# Antibody Fv substitutions against a Big-1 domain protein

The starting design was an antibody Fv whose heavy and light chains met around one loop of its target, a Big-1 domain-containing protein from Pseudomonadota. All structures and binding effects described here were computed, not measured.

Target: MSYVSPENSKILYGSKPQVLADGTHAAVIKIRLRDHWNRPVSGRQTEIIADVPTAQITQPGPTDNEGLALAYVRSTVPGPVNVTARVLPIGQVIA

Starting design: VH: DVKLQESGGGLVQPGGSLKLSCAASGFTFSSYDMSWVRQTPEKRLEWVAYIHSSGKYTYYPDTVKGRFTISRDNAKNTLYLQMNSLKEDTAMYYCARHGKYNGETIPMDVWGAGTTVTVSS VL: DIQMTQSPSSLSASLGGKVTITCKASQDIYKYVAWYQHKPGKGPRLLIHYASTLQPGIPSRFSGSGSGRDYSFSISNLEPEDIATYYCLQYNYLLTFGGGTKLEIK

Co-folded model of the target and the binder:
């Protein structure tokens, strides 16, 4: 299913990742996409956006059959990192 | 100063191919998602291709999927549309930039003037 | 695919008057609707995104509203410059335009 509900979708964990500033260890970001009827949305690509340019993000693949996708964030610079997800091609932002 | 200029339109026979180009200036091209949209002779607007700013993600409606390929060369600030197996594709083709509002990507906010493609035997 | 049914297909109105154009989506689109103005010889002009947010430089006599599947666009205090064709666009998934509304001013 290709239609995403912003109300029923979320970043399950990792929206404020705890990133070791060593450039090698990654924090995990887990996204769940749901439709209006709260059913999983599979095969949908998202883009993770960090609020700081120093965060290095491994973008997720398309969501799986349960509407889940994983992304990873690394940094060499100490400090807070906040992430959001936007659904491609355009439109919805998932906090 | 933000400007998009399409080129490469023309007359082509059914089953033929054509490649459109769009030159971008006045903004950081590599930071913006782009689309192609066409206006049919019946005055309907139809979105036909989208490409992510990185070039990694593309999307098409079913009407052109498999026949059209969108691409970009961020070093040359140029967007392309390769159109193959042309049939009911006569239209004015527009290159368009997806803008940003409060950091979020929005629908096309800057458009070119268009280039005409005519498919005729 | 998400269908957008735009009404009416054409309309005439007087200078200084108000018009309203509607779009109905085939499913909930969560306010991911934009409105465009298109004049011959130019590319379309984005007026409104996210159902009701005016683009910079667009006069406040243009407005939009709606939720769910039902969205409206209005122009008040009609001016001669408003002669154009207007389109809605859904961008909840992929991009689908409505059929357009040709506005004439008497």
């Amino acid at each position: 299913m290709s239609y995403v509900s912003p109300e029923n979708s979320k970043i399950l964990y990792g929206s404020k990742p705890q990133v070791l500033a060593d450039g090698t260890h990654a924090a995990v970001i887990k996204i769940r996409l749901r439709d209006h009827w709260n059913r999983p949305v599979s095969g949908r690509q998202t883009e993770i956006i960090a609020d700081v340019p120093t965060a290095q993000i491994t973008q997720p693949g398309p969501t799986d059959n349960e509407g889940l996708a994983l992304a990873y964030v690394r940094s060499t610079v100490p400090g807070p990192v906040n992430v959001t997800a936007r659904v491609l091609p355009i439109g919805q932002v998932i906090a | 100063d933000v400007k998009l200029q399409e080129s490469g339109g023309g007359l082509v026979q059914p089953g033929g191919s054509l490649k459109l180009s769009c030159a971008a200036s006045g903004f950081t091209f590599s930071s913006y998602d782009m689309s192609w949209v066409r206006q049919t002779p019946e005055k309907r607007l139809e979105w036909v291709a989208y490409i992510h700013s990185s070039g990694k993600y593309t999307y098409y409606p079913d009407t052109v999927k498999g026949r059209f390929t969108i691409s970009r060369d961020n070093a040359k600030n140029t967007l392309y549309l390769q159109m193959n197996s042309l049939k009911e594709d006569t239209a004015m083709y527009y290159c368009a930039r997806h803008g940003k509002y409060n950091g979020e990507t929005i629908p096309m906010d800057v458009w070119g003037a268009g280039t005409t493609v005519t498919v005729s035997s | 695919d998400i269908q957008m049914t735009q009404s009416p297909s054409s309309l005439s109105a007087s200078l200084g008057g108000k018009v309203t154009i509607t779009c109905k989506a085939s499913q909930d689109i969560y306010k991911y609707v934009a409105w465009y103005q298109h004049k011959p010889g130019k590319g379309p002009r984005l007026l409104i995104h996210y159902a009701s947010t005016l683009q910079p430089g667009i006069p406040s006599r243009f407005s939009g509203s709606g939720s769910g599947r039902d969205y409206s666009f209005s122009i008040s205090n009609l001016e001669p410059e408003d002669i154009a064709t207007y389109y809605c666009l859904q961008y909840n998934y992929l991009l689908t335009f409505g059929g357009g509304t040709k506005l004439e001013i008497k």

H: and L: mark the binder's heavy and light chains, each numbered sequentially; unprefixed residues are the target's. CDR-H2 lay against the Leu88–Pro89–Ile90 loop, with CDR-H3 and CDR-L3 around Ile90. H:Asp33 formed a salt bridge with Arg86, H:His52 hydrogen-bonded to Glu47, and the light chain also reached the target's N-terminal segment. Each variant was compared with the template, the best design up to that point.

## 1. H:Tyr59 to valine

Valine went in place of H:Tyr59, a CDR-H2 residue resting on Leu88 and Pro89. Predicted affinity was lower. Valine still met Pro89 but was probably too short to cover Leu88.

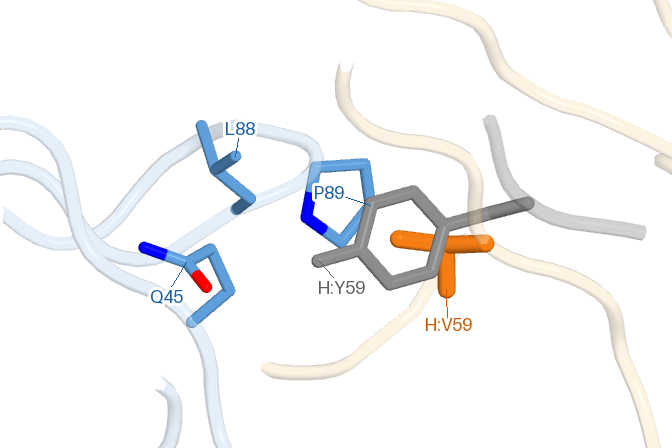
Valine (orange) in place of H:Tyr59 (gray), with target residues Gln45, Leu88 and Pro89 (blue). In every panel, a dashed line is a polar contact in that particular model; a bond that most other predictions lack is treated as absent in the text.

## 2. H:Thr105, L:Tyr32 and L:Tyr93

This variant put glutamate in place of H:Thr105, which touched Ile90; asparagine in place of L:Tyr32, which lay on Gly91 and Gln92; and serine in place of L:Tyr93, which met Tyr3, Arg44 and Pro89. Predicted affinity was about the same. Glutamate paired with Arg86, and both it and asparagine hydrogen-bonded to the Gly91 backbone, while serine retained only Tyr3. Polar gains may have offset lost packing.

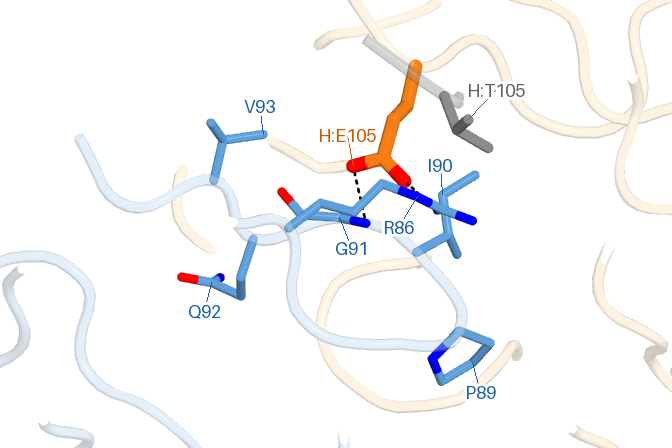
Glutamate in place of H:Thr105, with Arg86, Ile90 and Gly91.

## 3. L:Asn92 to arginine

In CDR-L3, arginine went in place of L:Asn92, which hydrogen-bonded to Gln92 through backbone and side chain. The variant was predicted to bind more weakly. Arginine reached the Val4 backbone but merely rested against Gln92, and L:Tyr30 lost Ser5 and Pro6. The longer side chain may have disturbed this corner.

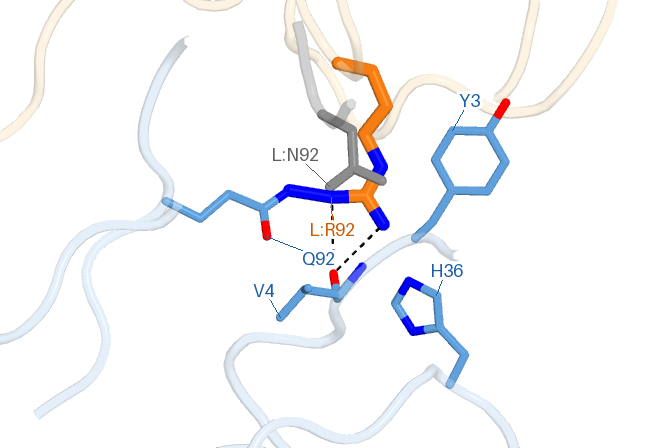
Arginine in place of L:Asn92, with Val4 and Gln92.

## 4. H:Tyr50, H:His52 and L:Tyr32

Valine went in place of H:Tyr50, which lay on Pro89 and bonded to its backbone. Arginines went in place of H:His52, a partner of Glu47 and Leu88, and L:Tyr32, beside Gly91 and Gln92. Predicted affinity was far lower. No reliable binding geometry emerged, and the damage could not be assigned to one substitution.

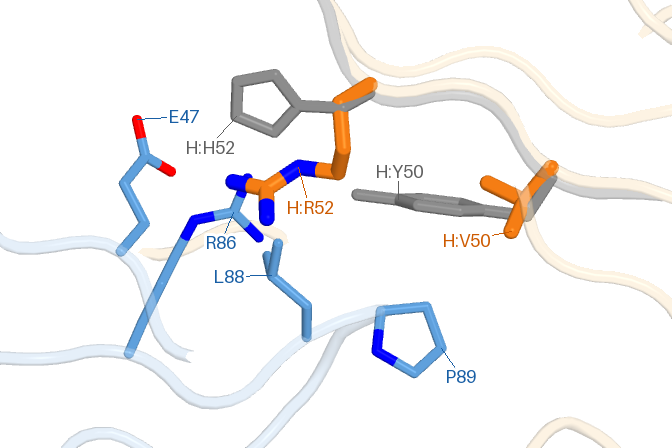
Valine in place of H:Tyr50 and arginine in place of H:His52, overlaid on the template's pose near Glu47, Leu88 and Pro89.

## 5. H:Tyr59 to arginine

Arginine was tried in place of H:Tyr59, the ring on Leu88 and Pro89. This Fv was predicted to bind far more weakly. It sat differently, with arginine only grazing Tyr3. A flexible, charged side chain was probably a poor cover for that nonpolar patch.

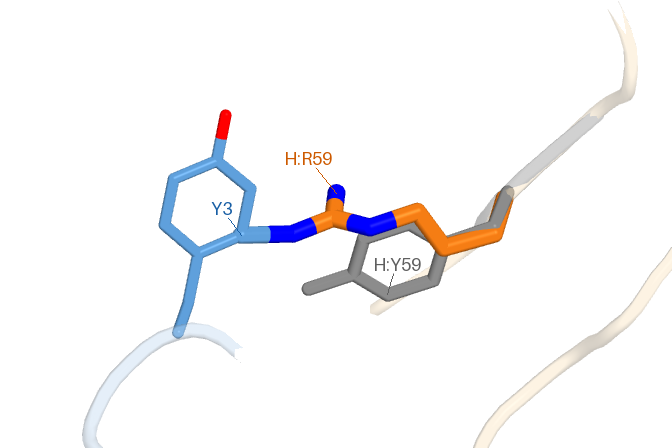
Arginine in place of H:Tyr59 near Tyr3, with the template overlaid on the new pose.

## 6. H:Tyr59 to aspartate

Aspartate in place of H:Tyr59 put a negative charge at the same Leu88–Pro89 contact. Predicted affinity was lower. Like valine, it kept Pro89 and lost Leu88. Together, the three replacements suggested that the broad aromatic face mattered here.

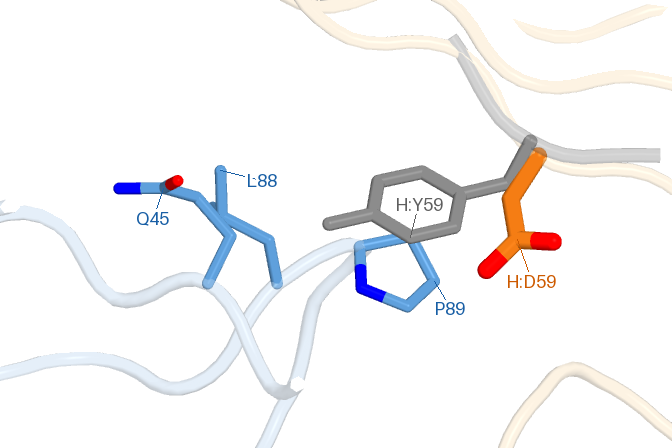
Aspartate in place of H:Tyr59, with Gln45, Leu88 and Pro89.

## 7. L:Tyr32 to glutamine

Glutamine went in place of L:Tyr32, the CDR-L1 ring against Gly91 and Gln92. Predicted affinity was essentially unchanged. Glutamine touched Gln92 and bonded to the Gly91 backbone, while L:Asn92 lost its hydrogen bonds to Gln92. This position apparently tolerated a neutral amide.

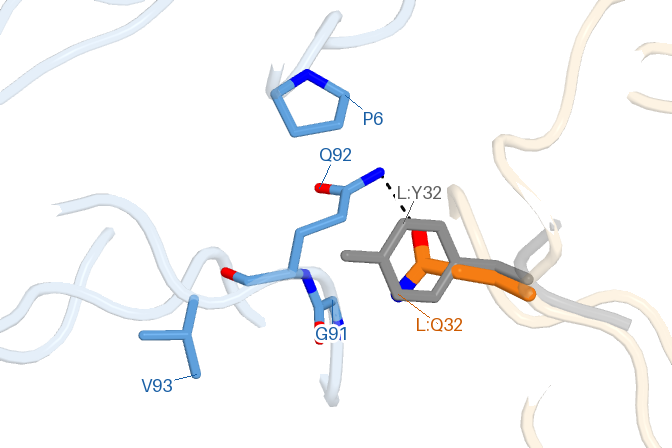
Glutamine in place of L:Tyr32, with Gly91, Gln92 and Val93.

## 8. H:Tyr50, H:Pro107 and L:Leu94

Glycine went in place of H:Tyr50 on Pro89, glutamate in place of H:Pro107, which brushed Ile90, and asparagine in place of L:Leu94, which brushed Pro89. The combination was predicted to bind far more weakly. Its placement on the target was uncertain. Removing nonpolar surface around the loop was a plausible cause, though glycine and the loss of proline could also have loosened the binder.

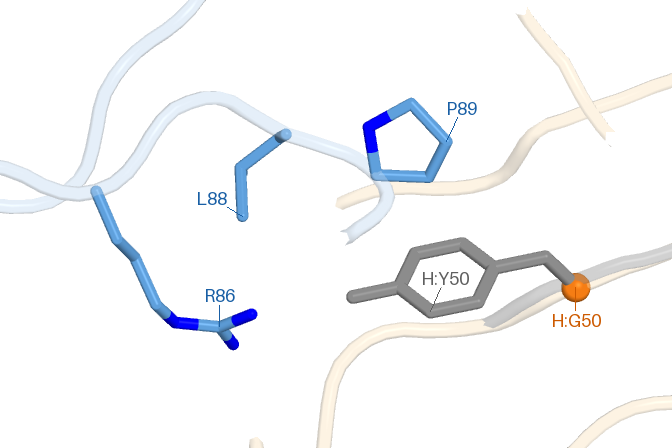
Glycine in place of H:Tyr50, overlaid on the template's pose near Arg86, Leu88 and Pro89.

## 9. H:Gly103 to lysine

Lysine went in place of H:Gly103, a CDR-H3 residue with no consistent target contact. Predicted affinity was higher, and this variant became the template. Lysine found no lasting partner either, and light-chain hydrogen bonds to His36 and Gln92 were lost, so the contacts did not explain the gain.

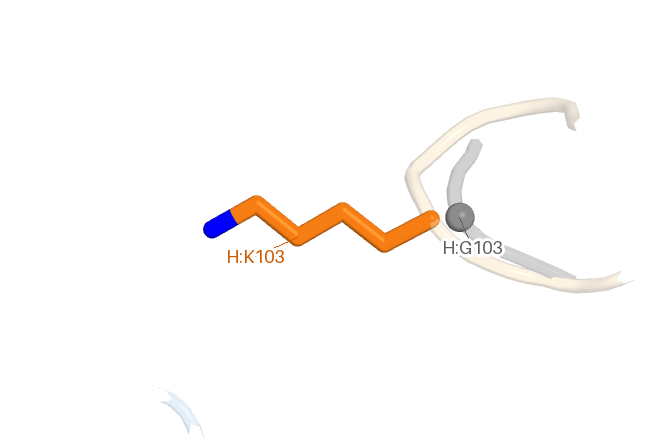
Lysine in place of H:Gly103, with no target residue close enough to show.

## 10. H:Lys100, H:Asn102 and L:Tyr91

Arginine went in place of H:Lys100 and phenylalanine in place of H:Asn102; neither original had a steady target contact. Asparagine went in place of L:Tyr91, which lay on Ile90 and Gly91. The variant was predicted to bind more tightly, and all three were carried forward.

H:Phe102 settled onto Ile49, Ala50, Asp51, Asn82, Val83 and Thr84, with a backbone hydrogen bond to Thr84. L:Asn91 bonded to the Ile90 backbone and H:Thr105 to that of Gly91, while H:Arg100 stayed unengaged. Covering a new, partly nonpolar patch probably helped, but this variant could not separate the contributions.

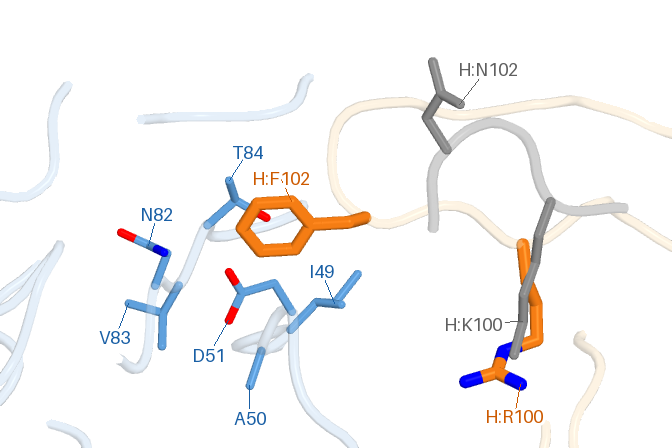
Phenylalanine in place of H:Asn102 and arginine in place of H:Lys100, with Ile49, Val83 and Thr84, and the previous template overlaid on the new pose.

## 11. L:Asn92 to arginine

On the updated template, arginine went in place of L:Asn92, still hydrogen-bonded to Gln92. Predicted affinity was far lower. Arginine touched Pro6, formed a salt bridge with Glu7 and bonded to Gln92 through its backbone, but L:Tyr30 again lost Ser5 and Pro6. The charge pair apparently did not repay the disrupted packing.

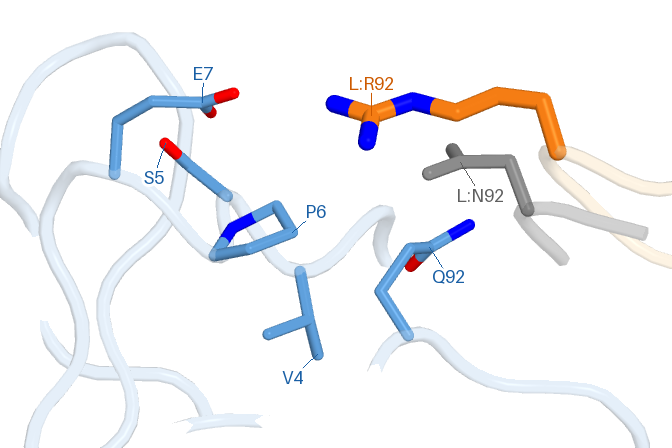
Arginine in place of L:Asn92, with Pro6, Glu7 and Gln92.

## 12. H:Tyr101 to serine

Serine went in place of H:Tyr101, which only skimmed Ile49. This variant was predicted to bind more tightly and became the template. Serine likewise skimmed Ile49, and H:Tyr50 lost its hydrogen bond to Pro89. The contacts offered no explanation, although a smaller neighbor might have helped H:Phe102 settle.

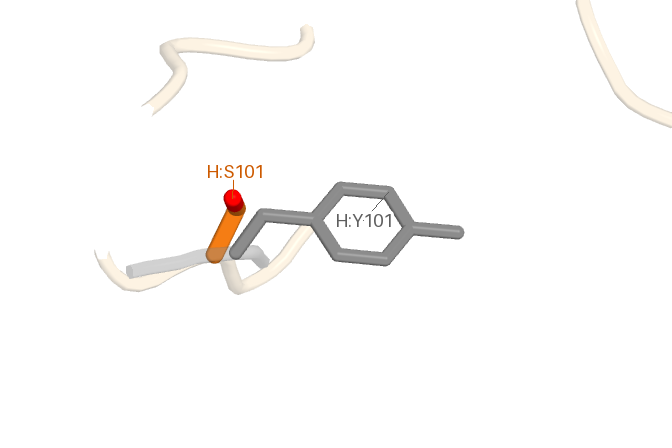
Serine in place of H:Tyr101, with no target residue near enough to draw.

## 13. H:Phe102 to lysine

Lysine went in place of H:Phe102, the ring covering the patch around Ile49 and Val83. Predicted affinity was far lower. Lysine kept the backbone bond to Thr84 and bonded to the Asp51 backbone, but packed only against Asp51. This suggested that the ring's broad coverage mattered more than an extra hydrogen bond.

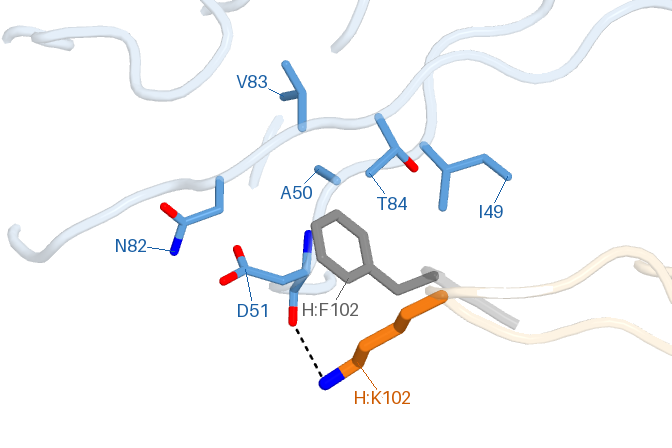
Lysine in place of H:Phe102, with Ile49, Asp51, Val83 and Thr84.

## 14. H:Ile106 to phenylalanine

Phenylalanine went in place of H:Ile106, a CDR-H3 residue in marginal contact with Ile90. The result was predicted to bind far more weakly. The ring gained no real contact, and L:Asn91 lost its bond to the Ile90 backbone. Extra bulk may have disturbed the binder's own loop packing.

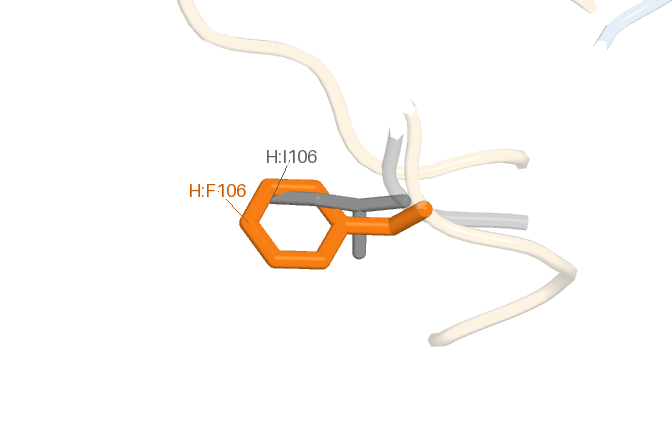
Phenylalanine in place of H:Ile106, with no target residue in drawing range.

## 15. H:Tyr50 to arginine

Arginine went in place of H:Tyr50, which still rested on Pro89. Predicted affinity was far lower. Arginine touched Pro89 and Ile90 and bonded to the Pro89 backbone. However, H:Asp33 lost its salt bridge to Arg86, which now met the CDR-H3 backbone, and H:His52 stopped packing on Glu47. The added positive charge may have upset this network.

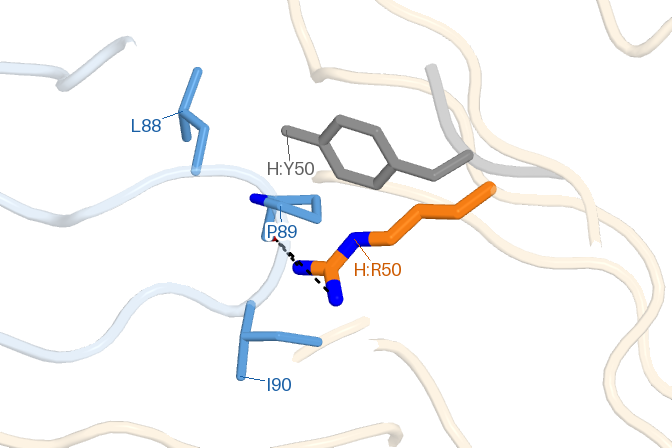
Arginine in place of H:Tyr50, with Leu88, Pro89 and Ile90.

## 16. H:Tyr50, L:Asn92 and L:Leu94

Tryptophan went in place of H:Tyr50 and phenylalanine in place of L:Leu94, both originally on Pro89, with histidine in place of L:Asn92, the partner of Gln92. The variant was predicted to bind more weakly. Tryptophan spanned Leu88 to Ile90, phenylalanine kept Pro89, and histidine bonded to Gln92 and the Val4 backbone. Meanwhile H:His52 lost Leu88 and H:Thr105 lost Arg86, so the larger residues may collectively have crowded the site.

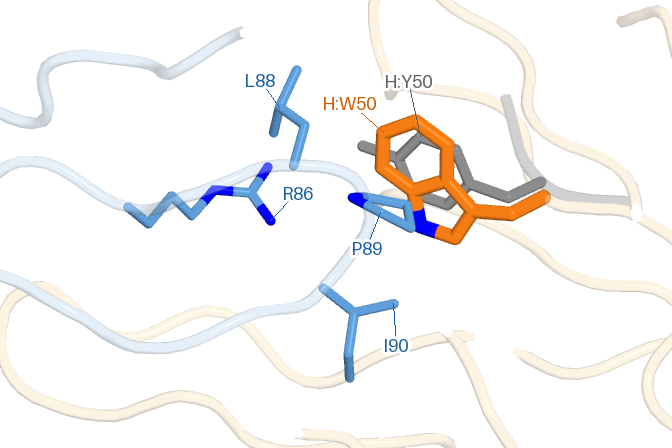
Tryptophan in place of H:Tyr50, with Arg86, Leu88, Pro89 and Ile90.

## The resulting design

Variant 12 was the best overall, carrying H:Arg100, H:Ser101, H:Phe102, H:Lys103 and L:Asn91. Its predicted affinity was far higher than the starting design's, and its interface was modelled with confidence.

Final design: VH: DVKLQESGGGLVQPGGSLKLSCAASGFTFSSYDMSWVRQTPEKRLEWVAYIHSSGKYTYYPDTVKGRFTISRDNAKNTLYLQMNSLKEDTAMYYCARHGRSFKETIPMDVWGAGTTVTVSS VL: DIQMTQSPSSLSASLGGKVTITCKASQDIYKYVAWYQHKPGKGPRLLIHYASTLQPGIPSRFSGSGSGRDYSFSISNLEPEDIATYYCLQNNYLLTFGGGTKLEIK

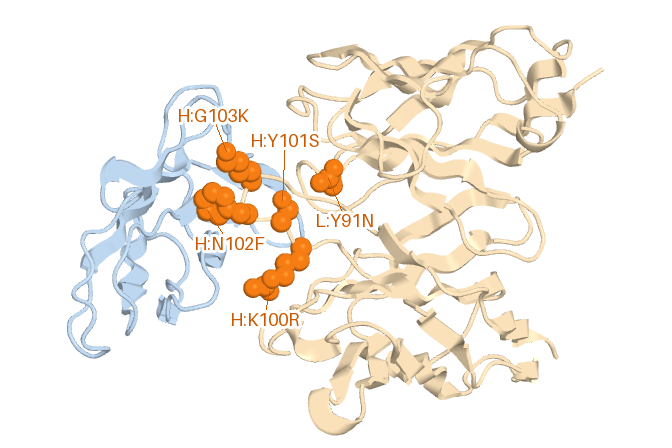
The final complex, with the target pale blue, the binder pale orange and the changed side chains as orange spheres.

## What this target wants from a binder

The predictions favored nonpolar coverage of two patches: the Leu88–Pro89–Ile90 loop, held by H:Tyr50 and H:Tyr59 with H:His98 and L:Leu95, and the surface around Ile49 and Val83, covered by H:Phe102. Every improved design kept H:Asp33 opposite Arg86 and H:His52 opposite Glu47. Compact polar residues suited the loop's backbone and the following strand, with L:Asn91 at Ile90, H:Thr105 at Gly91 and L:Asn92 at Gln92. L:Tyr32 could give way to glutamine, while H:Ser101 and H:Lys103 were favored for reasons the contacts left unclear.

The predictions argued against charged residues in place of H:Tyr50, H:Tyr59 or H:Phe102, a shorter side chain at H:Tyr59, arginine at L:Asn92 and an aromatic ring at H:Ile106. They generally favored preserving the existing fit over gaining a hydrogen bond or salt bridge at its expense.